The target is dynein light chain from leotiomyceta.

Target sequence: MASEKSDTHKQEAQIKSADMSEEMQQEAIEVATMAMEQFTIEKDIAQYIKKEFDSRKGATWHCIVGRNFGSFVTHETKHFIYFYLGHCAILLFKTQ

Starting nanobody, numbered sequentially rather than by an antibody scheme: EVQLVESGGGLVQAGGSLRLSCVASGITLENNLIAWYRQPPGNERDWVATIVEDLIFYADSVKGRFTVSRDNAKNTLYLQMNSLEPEDTATYYCWDQDEDIWGQGTLVTVSS

Predicted starting complex, target first:
């Protein structure tokens, strides 16, 4: 039985900066993947990710999606992740 | 009823400055994620900066030269653009992510 398949589809995600647990980082990538499977427009991707994290993690998440953004994240965010997935640059963070 | 109106664009020489305004009606800017985008002639819209609550984020290409501020009493967002370069030539738009509403845009032309 030679079906050792690589489970490397997550290799499209490139984490640039993060201040959250590794488990939450993987959840962010999973949710972003689900969003990009359903939507191609950056705003729709961002809205999906934000709503999903609000639902799962509670109170108030924000998501920014672009193609070629530089990043500057202030220390005032509570949890954040900045990553590339496919051609999208994704910033997801919590405020409050 | 929700409307965003940009203004302040014009012709400026390289190295110059302009301040753009985005005046909102029908929404409260402070409560929403608002972004500046720009569309260079013949190209796609590019992200410039985003403000949400008290957090501000900039594209690398404008960081240090552009500054976003918000006047909540006037429900107005500003983009102060300094040290302008010809590559900054574009139509500049503000966008409300929550309402998915764009303004009409204001043209900035930077001559060398």
């Amino acid at each position: 039985m030679a079906s050792e398949k690589s489970d490397t589809h997550k290799q499209e995600a490139q984490i640039k900066s993060a201040d959250m647990s590794e488990e939450m980082q993987q959840e962010a990538i999973e949710v972003a993947t689900m969003a990009m499977e359903q939507f191609t427009i950056e705003k729709d991707i961002a809205q999906y990710i934000k709503k999903e994290f609000d639902s799962r993690k509670g109170a108030t998440w924000h998501c920014i999606v672009g193609r070629n953004f530089g990043s500057f994240v202030t220390h005032e965010t509570k949890h954040f992740i900045y990553f590339y997935l496919g051609h999208c640059a994704i910033l997801l963070f919590k405020t409050q | 009823e929700v409307q965003l109106v940009e203004s302040g664009g014009g012709l400026v020489q390289a190295g110059g400055s302009l301040r753009l305004s985005c005046v909102a009606s029908g929404i409260t800017l402070e409560n929403n994620l608002i972004a500046w985008y720009r569309q260079p002639p013949g190209n796609e819209r590019d992200w410039v900066a985003t403000i949400v609550e008290d957090l501000i984020f900039y594209a690398d290409s404008v960081k240090g030269r552009f500054t976003v501020s918000r006047d909540n009493a006037k429900n107005t967002l500003y983009l102060q653009m300094n040290s302008l370069e010809p590559e900054d030539t574009a139509t500049y738009y503000c966008w409300d992510q929550d309402e998915d509403i764009w303004g009409q845009g204001t043209l900035v032309t930077v001559s060398s």

Every structure and binding outcome described here is a computational prediction, not a measurement.

The first trial, T50R in the binder's CDR2, is predicted to impair binding. In the starting design, which serves as the baseline, the threonine rests against I64 on a target strand. With arginine, the complex cannot be modelled reliably. A long, charged side chain is probably hard to accommodate where a small one meets a nonpolar surface.

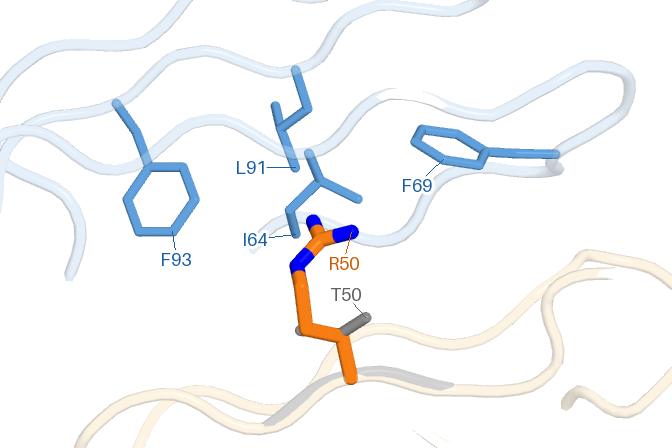
T50R is overlaid on the baseline pose near target I64, F69, L91 and F93, with the old side chain gray, the new one orange and target residues blue. Each close-up shows one of several predicted models, with close polar atoms joined by dashes; the text follows the consensus of the predictions, so the two can differ.

E53D, also in CDR2, gives a predicted loss. The glutamate lies against target T95 and hydrogen-bonds to it, whereas the aspartate variant has no dependable placement on the target. Aspartate keeps the charge but is one carbon shorter, so it may lack the reach for that bond.

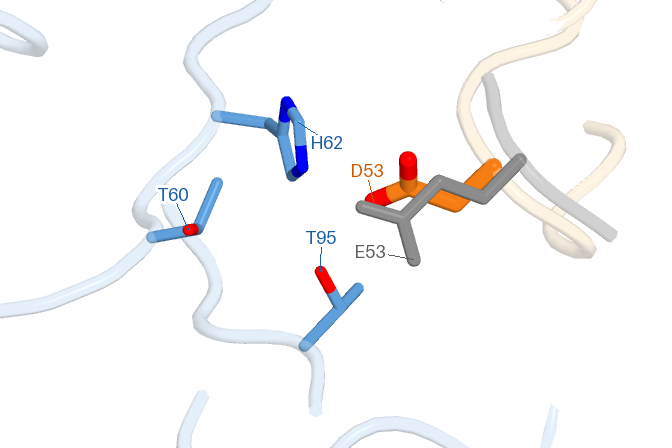
E53D is overlaid on the baseline pose beside target T60, H62 and T95.

Changing the binder's nearby leucine, L55I, is predicted to impair binding. Leucine sits against target T74, E76 and F93, but with isoleucine the binding arrangement becomes uncertain. The two are equal in size and similarly hydrophobic, which points to shape: isoleucine branches closer to the backbone and may fit this surface less well.

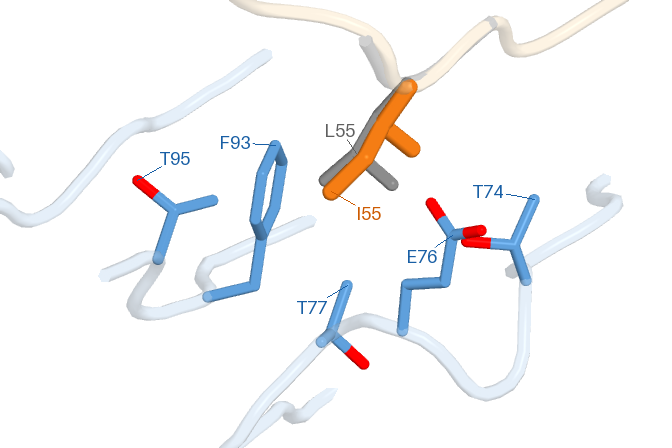
L55I is superimposed on the baseline pose among target T74, E76, T77, F93 and T95.

In the binder's CDR3, Q97I brings a predicted loss. The glutamine hydrogen-bonds through its backbone to target Q47 and through its side chain to the backbone of target C63. No trustworthy pose emerges for the variant. Isoleucine has no polar side-chain group, so it likely gives up a link that helps position the loop. The starting design remains the baseline.

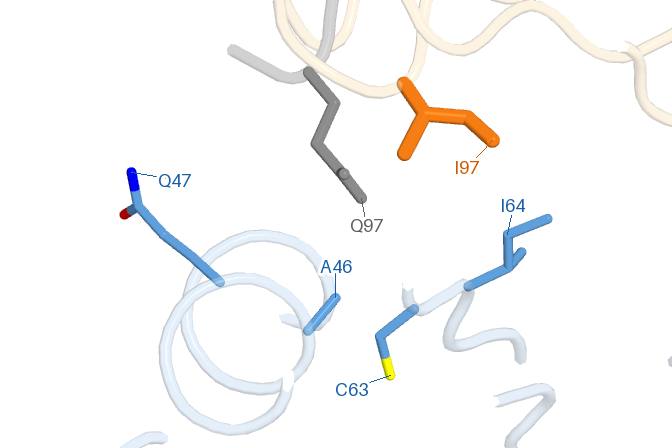
Q97I is shown with target A46, Q47, C63 and I64.

W95D, another CDR3 change, produces a large predicted gain. Tryptophan leans on K43, a lysine on a target helix. Aspartate keeps that contact and adds a salt bridge to it, while the binder's D100 gives up its own salt bridge to the same lysine. The backbones of binder D96 and E99 now hydrogen-bond to K43 too, and binder K63 bonds to the backbone of target S71. A compact negative side chain seems to let the loop gather around the lysine's positive tip. W95D is carried forward into the baseline.

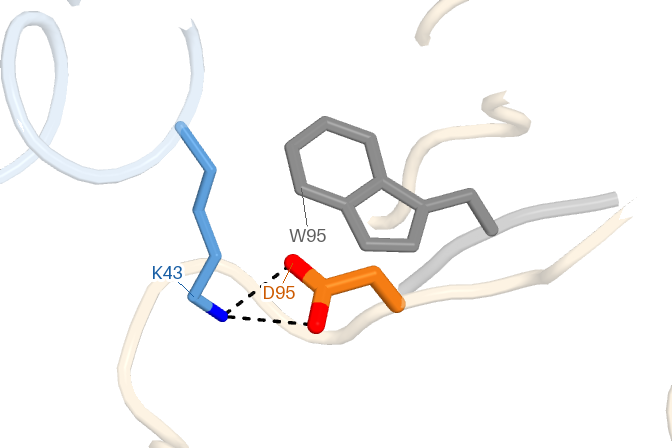
W95D is shown beside target K43.

Further along CDR3, D98Q is predicted to impair binding. The aspartate only grazes target Q47 and K50. Glutamine makes fuller contact with K50, but the bond from binder K63 to target S71 disappears. Removing a negative charge near a lysine may cost more than the added contact returns.

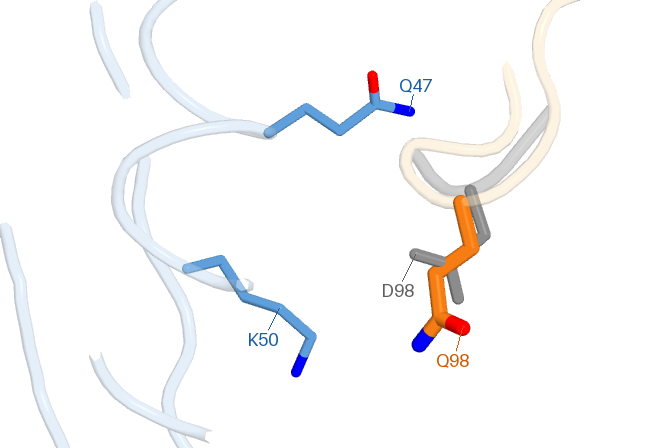
D98Q is shown with target Q47 and K50.

For L33G in the binder's CDR1, the result is a large predicted loss. Leucine rests on target H62, and without it the model finds no convincing binding mode. Glycine removes the whole side chain and makes the backbone more flexible, and either effect could unsettle this part of the interface.

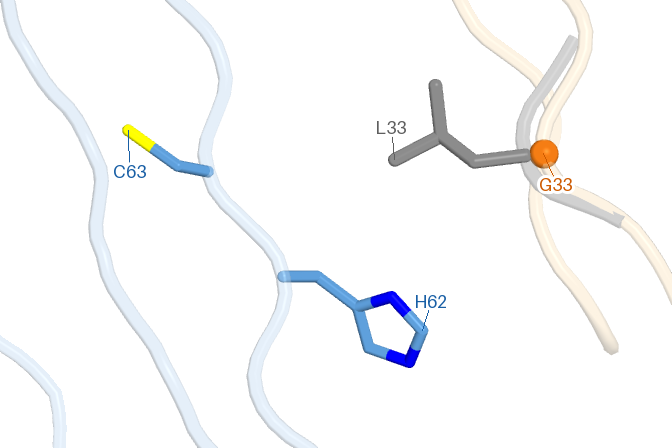
L33G is overlaid on the baseline pose next to target H62 and C63.

D95E is predicted to impair binding severely. The baseline's aspartate both touches target K43 and pairs with its charge, while the glutamate variant cannot be placed with confidence. Since both residues are negative, charge alone is evidently insufficient. The extra carbon may put the carboxylate where the loop cannot use it.

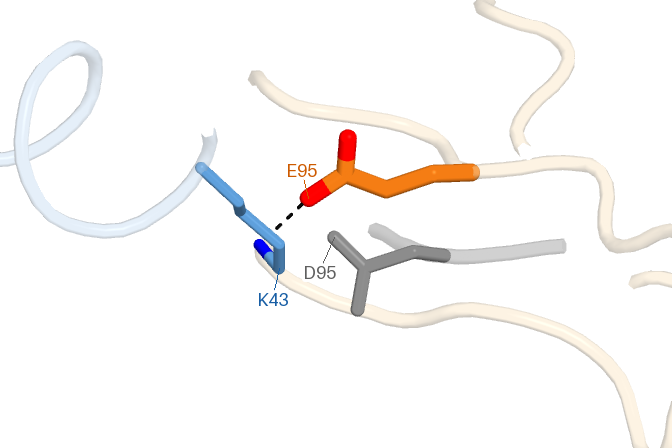
D95E is shown next to target K43.

A59N, at the end of the binder's CDR2, leads to a predicted loss. Alanine just brushes N68 and G70 in a target loop, whereas asparagine presses against target F69. Binder E44 gains a salt bridge to target R67, and binder D60 gains a hydrogen bond to target S71. However, D60 loses its contact and backbone pairing with target N68, and binder K63 loses its bond to S71. The larger side chain appears to disturb a close fit between backbones, and the new contacts do not compensate.

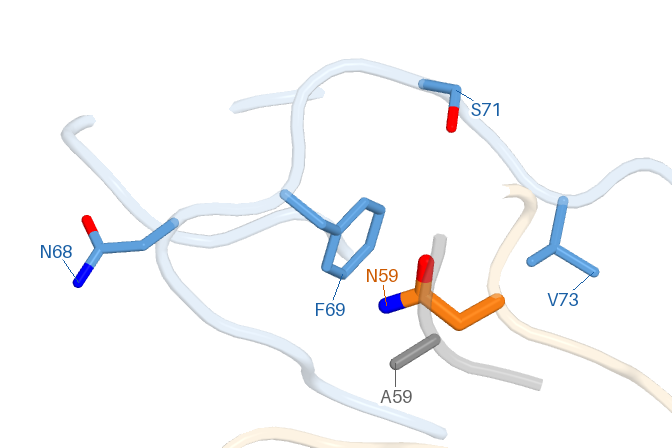
A59N is shown with target N68, F69, S71 and V73.

With D95N, the predicted loss is large. The salt bridge from the binder's aspartate to target K43 is no longer possible, and the variant yields no reliable complex. Asparagine has almost the same shape but is neutral. Read alongside the glutamate result, this suggests that the position needs negative charge and short length together.

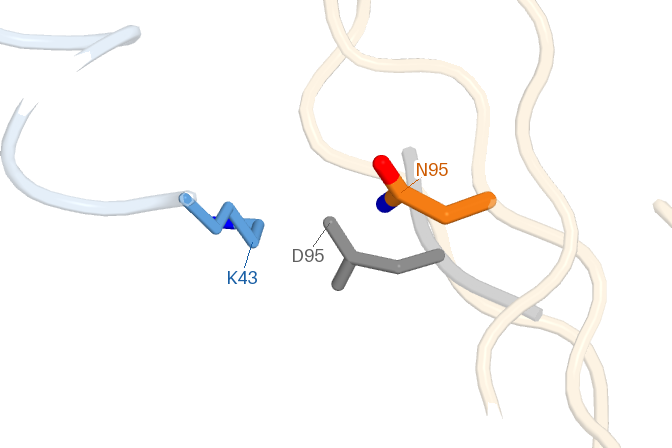
D95N is shown beside target K43.

T50I is predicted to impair binding greatly. Isoleucine touches target I64 as threonine does, but the nanobody shifts on the target. New contacts form between binder F57 and target T74, binder D60 and target S71, and the backbone of binder I101 and target K43. Meanwhile the binder's framework loses its hold: Y37 leaves target K43, D46 loses its salt bridge to target R67, and the backbone of W47 parts from target E42. Both replacements at position 50 are larger than threonine and lack its hydroxyl, so limited room or a need for that group could explain the results.

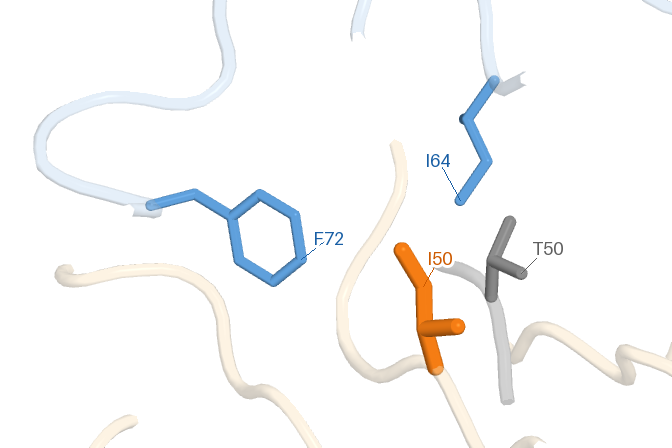
T50I is shown with target I64 and F72.

The CDR2 change I56L gives a predicted gain. Neither isoleucine nor leucine maintains a contact with the target, so the contacts do not explain it. An indirect effect on the loop is possible, because this position lies between binder L55 and F57, both of which touch the target. The baseline now carries W95D and I56L.

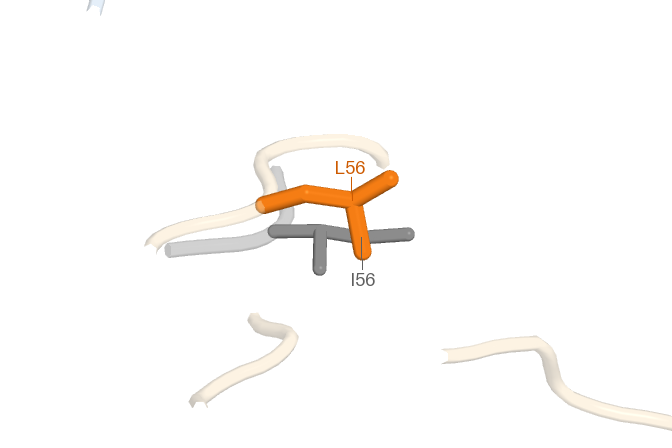
I56L is shown with no target residue near enough to be drawn.

Lengthening a CDR3 side chain with D100E causes a large predicted loss. Both residues hydrogen-bond to target Q47, but glutamate also comes close to the negative charge of target D44. The bond between binder K63 and target S71 is lost as well. Repulsion between the carboxylates is a plausible cause, showing how extra reach can bring an unwelcome neighbour into range.

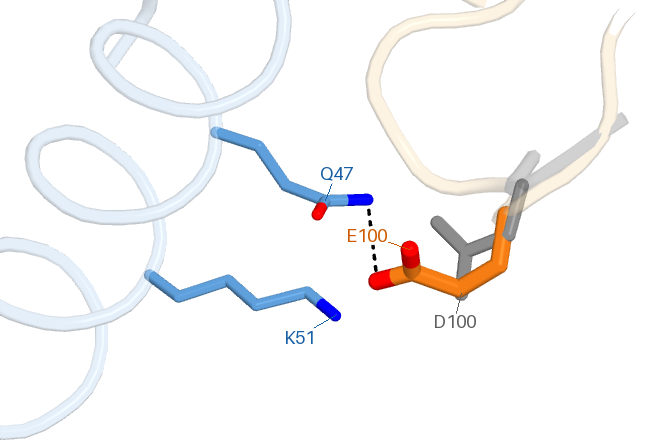
D100E is shown with target Q47 and K51.

A59G leaves predicted binding essentially unchanged. Like alanine, glycine only skims target N68, F69 and G70, so the methyl group seems to contribute little. Together with the asparagine result, this suggests that the position mainly needs to stay small. The baseline keeps alanine.

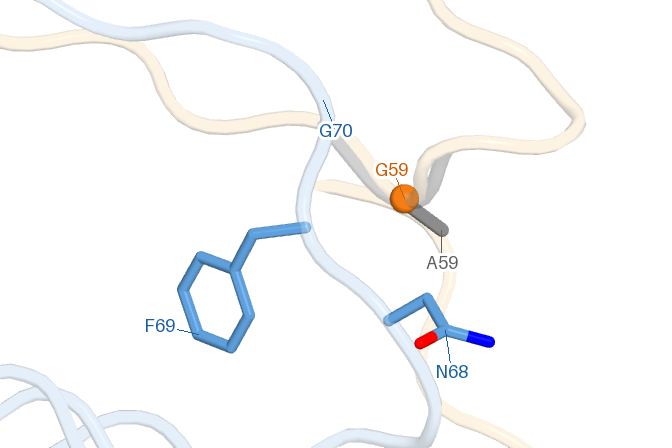
A59G is shown beside target N68, F69 and G70.

F57M, in CDR2, is predicted to impair binding substantially. Phenylalanine lies in a hydrophobic patch formed by target I64, F72, L91 and F93. Methionine keeps most of these partners but exchanges F93 for F69, and binder K63 loses its contacts with target G70 and S71. A flexible chain, though also nonpolar, probably fills this space less well than a flat, rigid ring.

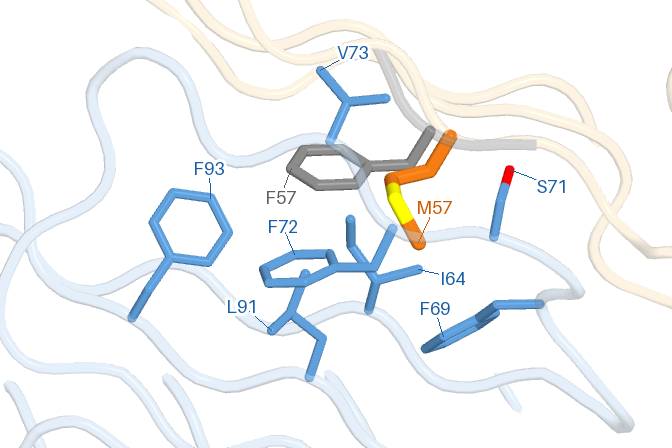
F57M is shown among target I64, F69, S71, F72, V73, L91 and F93.

A large predicted loss follows from D95L. Where aspartate forms a salt bridge with target K43, leucine makes no lasting contact with the target. Binder Y37 also leaves K43, and binder W47 loses its backbone bond to target E42. Binder D46 moves away from the like charge of E42, but that relief is not enough. Leucine branches like aspartate yet offers the lysine no charge, which may loosen the surrounding contacts.

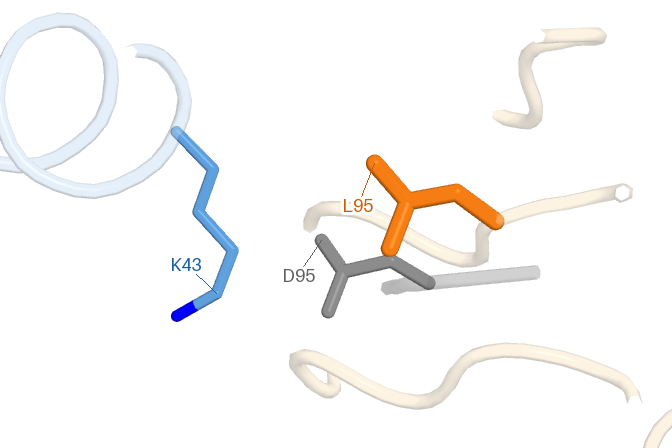
D95L is shown near target K43.

F57Y also carries a large predicted loss. The binder's phenylalanine is nestled among target I64, F72, L91 and F93, and the tyrosine variant has no well-defined pose. The only addition is a hydroxyl, which needs both room and a hydrogen-bond partner and may find neither here. With the methionine result, this implies that the patch selects for shape as well as nonpolar character.

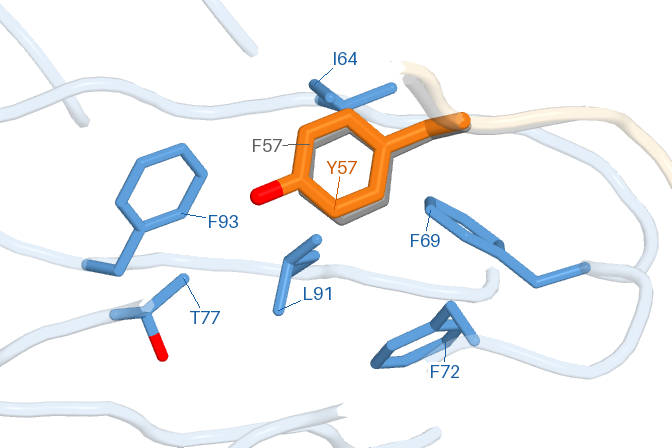
F57Y is overlaid on the baseline pose among target I64, F69, F72, T77, L91 and F93.

D95W restores the original residue while retaining I56L, and is predicted to impair binding sharply. Tryptophan contacts target K43 and Q47 but cannot supply aspartate's salt bridge. Binder D100 resumes its pairing with K43 and settles against Q47, and binder D98 pairs with target K50. Yet the backbone bonds from binder D96 and E99 to K43 vanish, and binder L55 loses touch with target F93. Salt bridges elsewhere apparently cannot replace the loop arrangement that aspartate supports.

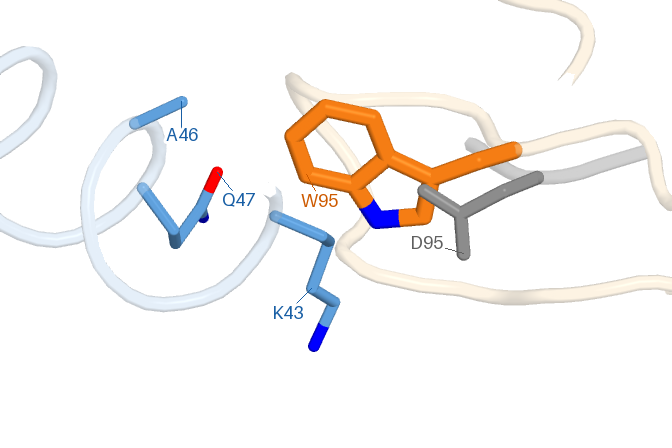
D95W is shown with target K43, A46 and Q47.

Reversing the charge with D95R gives a large predicted loss. The aspartate's attraction to target K43 is removed, and no credible bound arrangement is found. Arginine would bring a long, positive side chain up to a positive lysine, so both repulsion and crowding are likely.

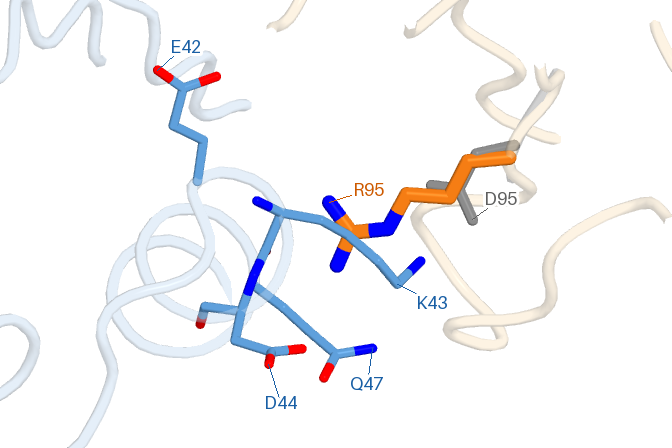
D95R is superimposed on the baseline pose near target E42, K43, D44 and Q47.

The best design overall combines W95D and I56L. It shows a large predicted gain over the starting nanobody, and its interface is modelled with confidence.

Final sequence: EVQLVESGGGLVQAGGSLRLSCVASGITLENNLIAWYRQPPGNERDWVATIVEDLLFYADSVKGRFTVSRDNAKNTLYLQMNSLEPEDTATYYCDDQDEDIWGQGTLVTVSS

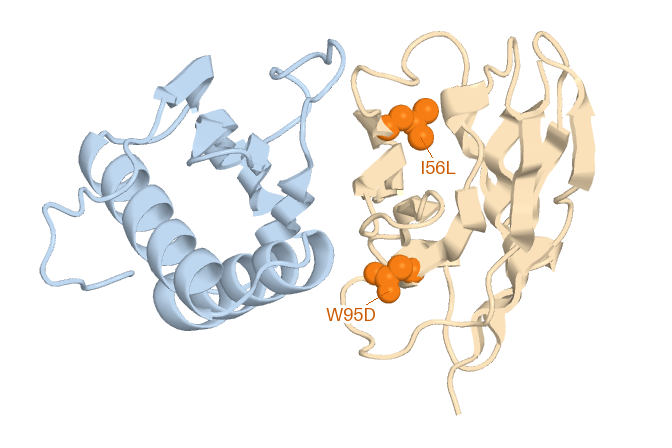
The final complex is shown with the target pale blue, the binder pale orange and the side chains that differ from the start as orange spheres.

On the target's helix, the predictions favor a binder that closes around K43. This calls for a short, negative side chain at binder position 95, where aspartate outperforms the longer, neutral, hydrophobic and positive alternatives tried. CDR3 backbone bonds and the framework residues Y37 and W102 complete the lysine's surroundings. The rest of the loop is favored as it stands, with a polar Q97 to reach the backbone of target C63, a negative D98 near target K50, and a short D100 that bonds to target Q47 while staying clear of target D44.

On the target's strands and adjoining loops, the predictions favor precise shape. Binder F57 supplies a nonpolar ring for target I64, F72, L91 and F93, flanked by a small threonine at binder position 50 and leucines at 33 and 55. Binder E53 provides the reach to target T95, and leucine is preferred at binder position 56 for reasons the contacts leave open. Binder position 59 is best kept small, leaving the neighbouring backbone free to pair with target N68 and G70. The changes to avoid are added bulk at binder positions 50 and 59, a hydroxyl or flexible chain at 57, and removal of the side chain at 33. Even swaps that preserve charge or size can bring a predicted loss when they alter length or branching at these contacts.